Biochemist: The target is penicillin-binding protein activator LpoB, from the PVC group; the stretch used may be one domain of it. The binder is a nanobody, and both chains are numbered sequentially from their first residue.
Target sequence: MNRFRPLGFVLSLMLMPFLWVSCRSPEPPRSGYVPAEEEGAMTIALDDHDYDLAVAGITRELFTRGLPKDYTVVLGPVDTRESPYDVRVRQIQKSLQVALNKEGTLHFMTAVDAMAGNSAVEEIYKLIQFNWMNSNPIDVEDMQTFGRLLRVNGILFGRVSSLERELPGRMREITYRFVWELSNTDTGLLEISHEEKIRKNVRVR
Starting nanobody: EVQLVESGGGLVQAGGSLRLSCVASGISISGNDLAWYRQPPGNERDWVATIDSDETTYADSVKGRFTVSRDNAKNTLYLQMNSLEPEDTATYYCWDFQAQIWGQGTLVTVSS

Predicted starting complex, target first:
Amino acid sequence: MNRFRPLGFVLSLMLMPFLWVSCRSPEPPRSGYVPAEEEGAMTIALDDHDYDLAVAGITRELFTRGLPKDYTVVLGPVDTRESPYDVRVRQIQKSLQVALNKEGTLHFMTAVDAMAGNSAVEEIYKLIQFNWMNSNPIDVEDMQTFGRLLRVNGILFGRVSSLERELPGRMREITYRFVWELSNTDTGLLEISHEEKIRKNVRVR
Amino acid sequence: EVQLVESGGGLVQAGGSLRLSCVASGISISGNDLAWYRQPPGNERDWVATIDSDETTYADSVKGRFTVSRDNAKNTLYLQMNSLEPEDTATYYCWDFQAQIWGQGTLVTVSS
Repeated sequence: MNRFRPLGFVLSLMLMPFLWVSCRSPEPPRSGYVPAEEEGAMTIALDDHDYDLAVAGITRELFTRGLPKDYTVVLGPVDTRESPYDVRVRQIQKSLQVALNKEGTLHFMTAVDAMAGNSAVEEIYKLIQFNWMNSNPIDVEDMQTFGRLLRVNGILFGRVSSLERELPGRMREITYRFVWELSNTDTGLLEISHEEKIRKNVRVR
Repeated sequence: EVQLVESGGGLVQAGGSLRLSCVASGISISGNDLAWYRQPPGNERDWVATIDSDETTYADSVKGRFTVSRDNAKNTLYLQMNSLEPEDTATYYCWDFQAQIWGQGTLVTVSS
């Protein structure tokens, strides 16, 4: 008499993109709507709106800091190694470009455009990138050389991490933490530091 | 040192195929957004293809002929180029969005 229990049926714990909006007293919002986040907040993946939010604070800081006219910023490395969840740096770059070019008071350059075919710039950048990625001091002379060769005033660095936790009601929350740092290429000093948190929820089961 | 090194370029007849490789060192490409660009002689560097969160996108001029892929275990980005045309003649570069670096380039020449 053969008894089988199939092995390997592990119900994969699927991250179900669910967010329950609690029912409230019948006070409508200022305009009647069905909150789109009830459906969209059920996913842990960052969407286009999330990337716009992730850069909103740093772009506001850049516009309000009183930077010199025609200040030019280039995007440096965006370290995503502390996020096991996908972070689309291409989308971050697009969101920054749209947001920073909107007012016309700053110049935002992508490294794609800025460094193409310039080996001297690339060599200095690799030193800056290596030291920043490893939390080493960046040589002020390297920053000054980079700024001079590329004609940029600042490097914008990014670091993304994420933390998962369980919430009541079989909810799982992923918090993406974006840390932005603007370093001045002439002085080597950190001009702006900004943190943005994006929370995504999923209901387990 | 952080580097991207392209290889596999060369001379090929129209209608032929080549496979380009981009080997990364000093960084891991796993989880990164990666792209291929090309620079025709005397022209600007043009986007070719992107692999982004395991999604691939292509310039219209290469759709259906080129395939981008990666092997995370070998830390390598690939571009399979089929049905090559003389207009595909260019230096091909890889790009890493997280690191914001270019590779050194590999020359592809397609003869008629």
Every structure, gain and loss we discuss is a computed estimate, not a laboratory measurement. The working design is, for now, the starting one. What happens with D52S in CDR2 and Q98F in CDR3, made together?

Structural biologist: The modelled interface deteriorates sharply, and the working design stays as it is. In it, the binder's D52 forms a salt bridge with target R88. Binder Q98 pairs backbone to backbone with target V78, lies against T80 and V89, and uses its side chain to hydrogen-bond the backbone of V87. With both changes in place, the prediction no longer settles on a reliable placement. Phenylalanine cannot replace the hydrogen bond Q98's side chain makes, which may contribute, but the pair doesn't show which change does the harm.

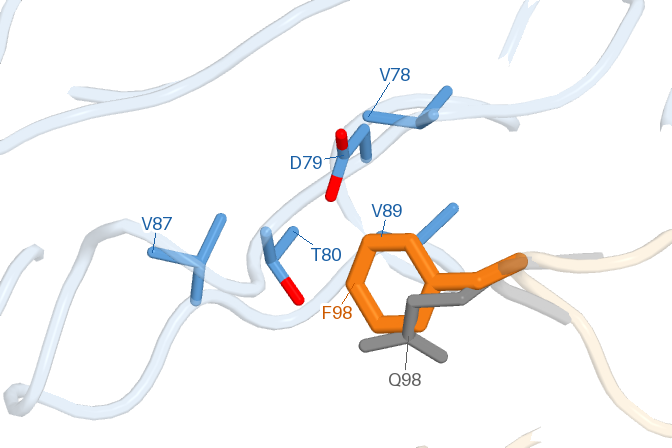
Q98F in close-up, laid onto the earlier design's pose, with the old side chain in gray, the new one in orange and target residues V78, D79, T80, V87 and V89 in blue. Only one of the repeated predictions is pictured each time, with dashes for its possible hydrogen bonds; the text follows the consensus of the predictions, so the two can differ.

Biochemist: Next, I27L in CDR1 with T50V in CDR2. Both are modest in size. How does that variant fare?

Structural biologist: It scores far below the working design, so neither change is kept. Binder I27 has only a marginal contact with target Q129, while binder T50 rests against target R90. The variant has no dependable pose. Valine is close to threonine in size but lacks its hydroxyl, so lost polarity beside R90 is a possible factor. The contacts don't really explain so large a drop.

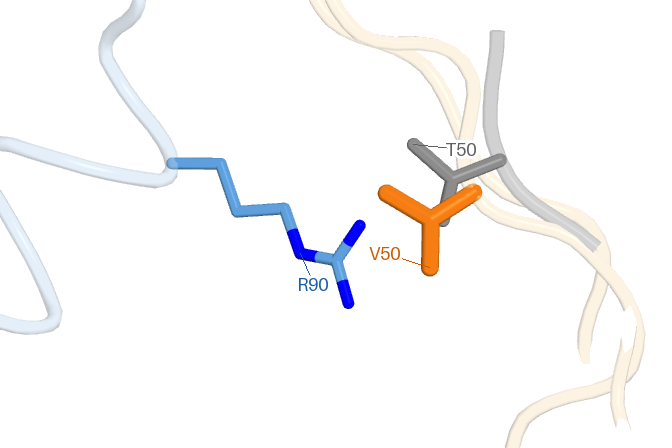
T50V in close-up, laid onto the earlier design's pose, with target residue R90.

Biochemist: Consider T57D in CDR2 together with F97Y in CDR3. One adds a negative charge, the other a hydroxyl on an aromatic ring.

Structural biologist: This variant outperforms the working design in silico, and both changes are carried forward. Binder T57 hardly meets target R90, whereas D57 forms a salt bridge with it. At position 97, tyrosine keeps the contacts phenylalanine had, against target V89, R90 and Q93. The new pairing of opposite charges is the likelier source of the gain, though the two changes are not tested apart.

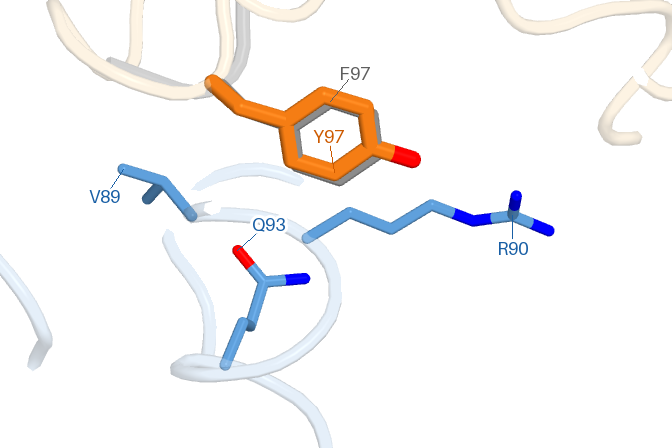
F97Y in close-up, with target residues V89, R90 and Q93.

Biochemist: Now D52S returns, this time alone, in a working design that carries D57 and Y97. It removes an acid from CDR2 near target arginines.

Structural biologist: It is predicted to be beneficial, and S52 joins the working design. In the current pose, binder D52 makes only slight contact with target R88 and R90; its salt bridge is already gone. The smaller S52 packs against R88. Binder E55 and D57 still offer negative charge to these arginines, so a third acid may simply be dispensable. It also means D52S need not be harmful in itself, although its first test was in a different background.

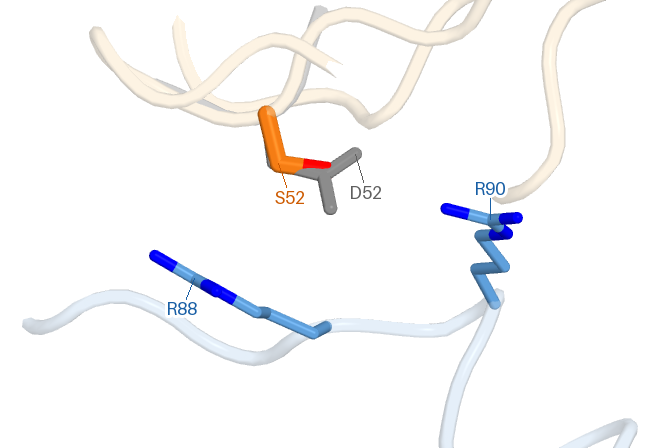
D52S in close-up, with target residues R88 and R90.

Biochemist: What about two CDR3 changes, Y97G and Q100I? Glycine strips away a side chain, and isoleucine swaps an amide for a hydrocarbon.

Structural biologist: Predicted affinity decreases greatly, and the working design is unchanged. Binder Y97 covers target V89, R90 and Q93. Binder Q100 nestles among target L75, G76, A111 and Y125 and hydrogen-bonds Q93. The variant gives no trustworthy pose. Glycine has no ring to cover that surface and isoleucine cannot hydrogen-bond through its side chain, so either loss could matter; their shares can't be separated.

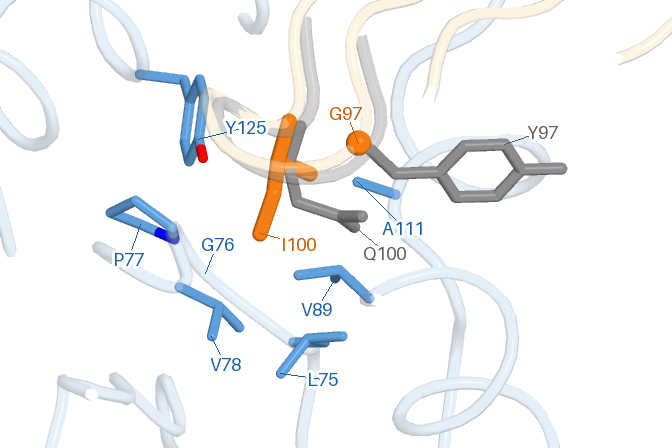
Q100I and Y97G in close-up, laid onto the earlier design's pose, with target residues L75, G76, P77, V78, V89, A111 and Y125.

Biochemist: Then D33E in CDR1, which keeps the charge but lengthens the side chain, combined with Q100F in CDR3.

Structural biologist: That variant is predicted to be strongly deleterious, and neither change is kept. Binder D33 packs on target R88 and hydrogen-bonds the backbone of V89 and R90; E33 retains the V89 bond but loses the one to R90. F100 sits against target A111, M115 and Y125, giving up L75, G76 and the hydrogen bond to Q93. Elsewhere, the D57 salt bridge with R90 disappears, and binder D54 comes near target D86, a like charge. The lost polar and charged contacts fit the decline, but don't assign it to one change.

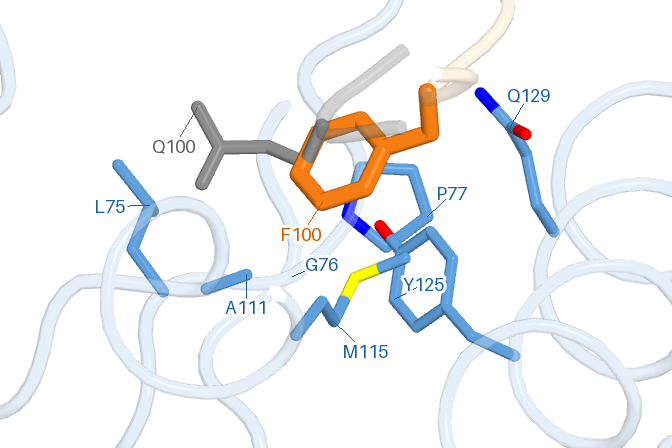
Q100F in close-up, with target residues L75, G76, P77, A111, M115, Y125 and Q129.

Biochemist: I27L again, now with S52V in CDR2. What does the prediction say?

Structural biologist: The variant falls far below the working design, which stands. The nanobody is placed differently on the target: V52 lies against target R203 instead of R88, and L27 has no lasting contact. Valine lacks serine's hydroxyl, which may suit the original arginine-rich site less well. Why the whole pose moves is not evident from the contacts, and the two changes remain entangled.

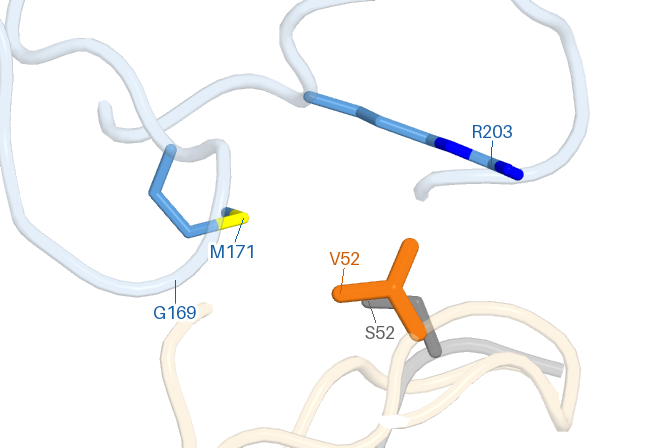
S52V in close-up, with the old binder laid onto the new pose and target residues G169, M171 and R203.

Biochemist: A single change next: E55R in CDR2, which reverses the charge.

Structural biologist: The modelled interface deteriorates severely, so E55 remains. Binder E55 forms a salt bridge with target R88. Arginine there would set positive against positive, and no convincing pose emerges. Because nothing else is altered, the loss belongs to this change, and charge repulsion is the probable reason.

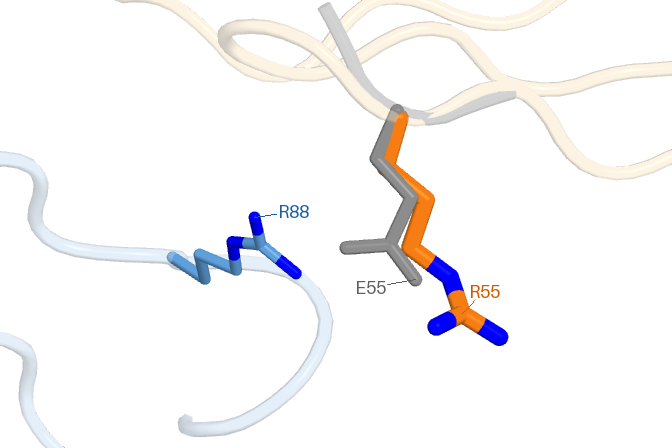
E55R in close-up, laid onto the earlier design's pose, with target residue R88.

Biochemist: How about S52G in CDR2 with A99D in CDR3?

Structural biologist: This one underperforms the working design in silico, by a clear margin but not as drastically as E55R, and is set aside. G52 loses the contact S52 has with target R88, having no side chain to offer. At position 99 the binder's backbone hydrogen bond passes from target Y125 to Q129. Binder D33 gains a salt bridge with R88 but drops its hydrogen bonds to the backbone of V89 and R90. The net effect is unfavorable, with no way to apportion it.

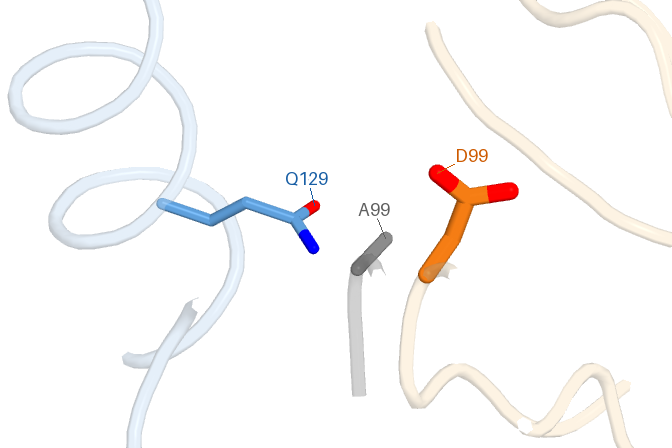
A99D in close-up, with target residue Q129.

Biochemist: Y97D, by itself, puts an acid in CDR3 near target R90. Does the charge help?

Structural biologist: No, predicted affinity drops heavily, and Y97 stays. The tyrosine spreads over target V89, R90 and Q93; with aspartate the model finds no reliable placement. A likely reason is that aspartate is smaller and has no aromatic ring, so a possible attraction to R90 doesn't compensate for the lost surface.

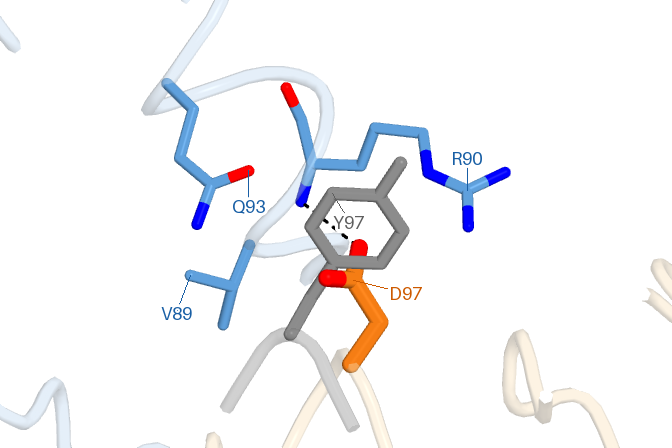
Y97D in close-up, with target residues V89, R90 and Q93.

Biochemist: And S52W alone, swapping a small CDR2 side chain for a very large one?

Structural biologist: It is predicted to be highly deleterious, so S52 is retained. The binder shifts to another pose, in which W52 packs on target G169, R170, M171 and R203 rather than R88. Tryptophan makes plenty of contact there, yet the variant ranks poorly. Its bulk may be incompatible with the original placement.

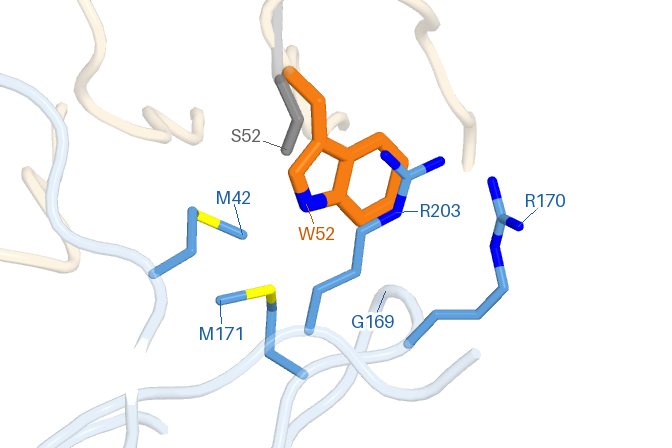
S52W in close-up, with the old binder laid onto the new pose and target residues M42, G169, R170, M171 and R203.

Biochemist: Now two neighboring regions of CDR2: T50Q and S53K.

Structural biologist: Together they are predicted to be neutral, and the working design keeps T50 and S53. Q50 still packs on target R90 and adds a hydrogen bond to it. K53 reaches target P84, Y85 and D86, with its side chain hydrogen-bonding the backbone of P84 and its own backbone bonding to D86; S53 had only a hydrogen bond to D86. More contacts, then, but no better ranking, and the contacts don't say why.

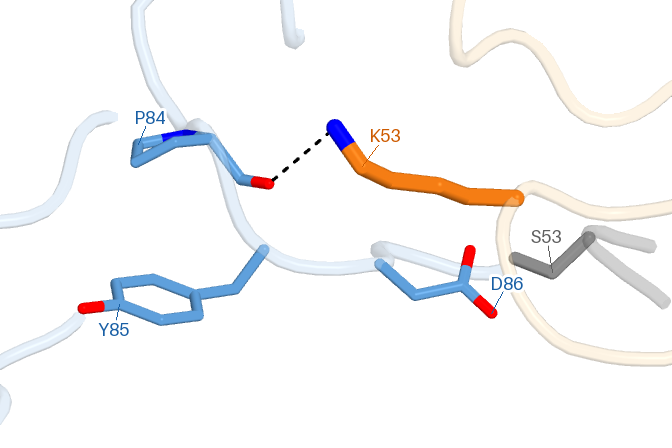
S53K in close-up, with target residues P84, Y85 and D86.

Biochemist: In CDR3, W95F trims one aromatic to a smaller one, and Q98N shortens an amide side chain. What do they do together?

Structural biologist: The variant scores above the working design, and both changes are carried forward. F95 still packs on target A111 and V112, as W95 did. N98 keeps the backbone pairing with target V78 and the contact with V89; its side chain now hydrogen-bonds T80 instead of the backbone of V87. Binder V2 also gains contact with F130, and W102 hydrogen-bonds the backbone of A111, while S53 loses D86. The smaller side chains may fit more comfortably, but the gain can't be credited to either alone.

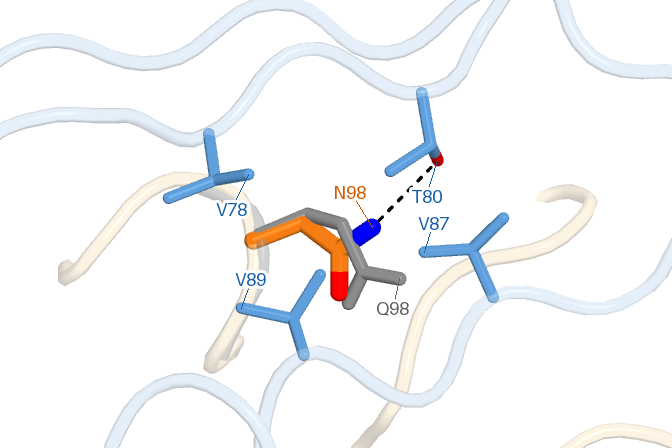
Q98N in close-up, with target residues V78, T80, V87 and V89.

Biochemist: What if CDR3 takes two positive charges, Y97K and Q100R?

Structural biologist: The modelled interface collapses, and neither change is adopted. Binder Y97 packs on target V89, R90 and Q93, while Q100 hydrogen-bonds Q93 and the backbone of A111. The variant has no dependable pose. K97 would bring a positive charge toward R90, a plausible source of repulsion, though R100 may be at fault too.

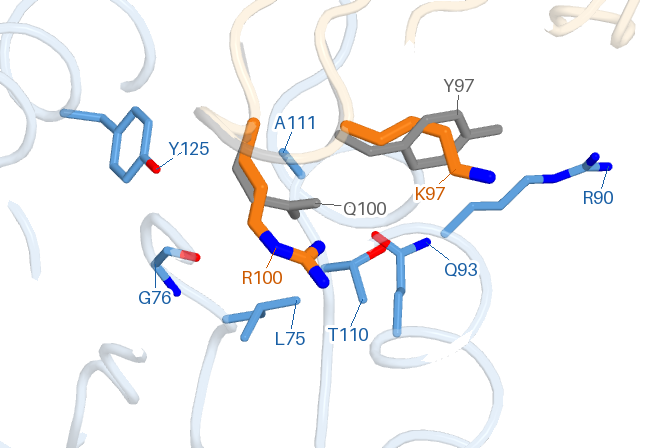
Q100R and Y97K in close-up, laid onto the earlier design's pose, with target residues L75, G76, R90, Q93, T110, A111 and Y125.

Biochemist: Then D57T, restoring the original CDR2 residue, with N98F in CDR3.

Structural biologist: Predicted affinity falls steeply, and the working design keeps D57 and N98. The change at 57 removes the salt bridge with target R90, and F98 cannot replace N98's side-chain hydrogen bond to T80. No credible pose results. The starting design already had T57 and a modelled interface, so F98 is the stronger suspect, but the variant doesn't prove it.

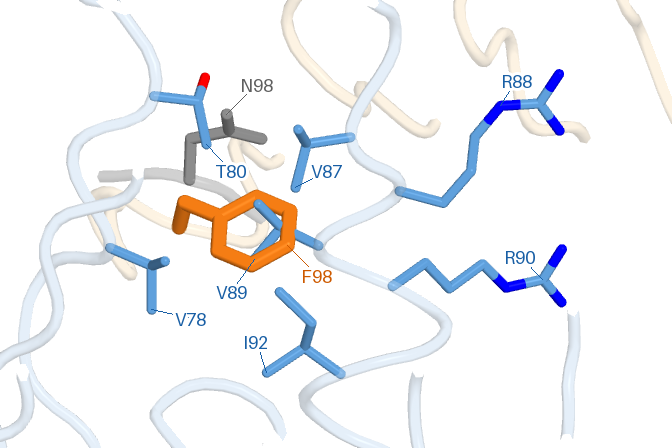
N98F in close-up, laid onto the earlier design's pose, with target residues V78, T80, V87, R88, V89, R90 and I92.

Biochemist: Which sequence ranks best overall, and how far is it from the start?

Structural biologist: The working design as it now stands, with D52S, T57D, W95F, F97Y and Q98N. It ranks far above the starting nanobody, and its predicted interface is confident.
Final nanobody: EVQLVESGGGLVQAGGSLRLSCVASGISISGNDLAWYRQPPGNERDWVATISSDETDYADSVKGRFTVSRDNAKNTLYLQMNSLEPEDTATYYCFDYNAQIWGQGTLVTVSS

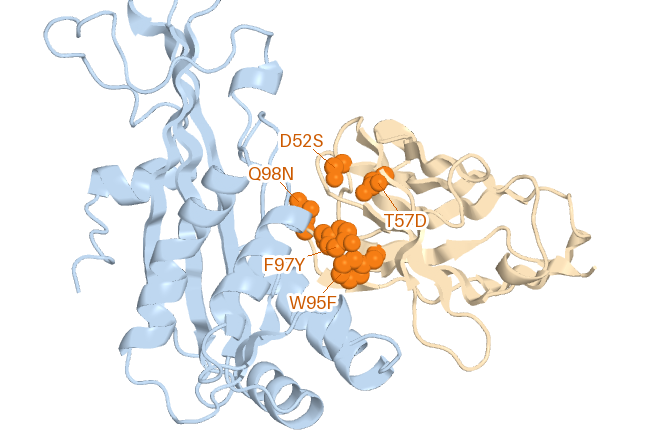
The whole final complex, with the target in pale blue, the binder in pale orange and the side chains that differ from the start as orange spheres.

Biochemist: So what does this target want from a binder?

Structural biologist: The predictions favor acids facing the target's R88 and R90. E55 has the firmest support, since reversing its charge alone is ruinous; D57 arrives in a beneficial pair. D33 also serves this region, though its only replacement, glutamate, was tested alongside Q100F.

Position 52 favors a small polar residue: serine improves on aspartate, tryptophan fails alone, and valine and glycine fail in pairs. Position 97 favors a broad aromatic over target V89, R90 and Q93. Tyrosine serves well, aspartate fails alone, and glycine and lysine fail in company.

Glutamine at 100 looks well matched to its mixed surroundings, because isoleucine, phenylalanine and arginine all appear in failing variants, albeit never alone. At 98, a compact amide seems suitable, while phenylalanine features in two failures, each with a partner. Position 95 accepts phenylalanine against target A111 and V112.

What to avoid, then, is positive charge facing the arginines, bulk at 52, and the loss of the aromatic at 97. Extra contacts alone are no guarantee either, as T50Q with S53K shows.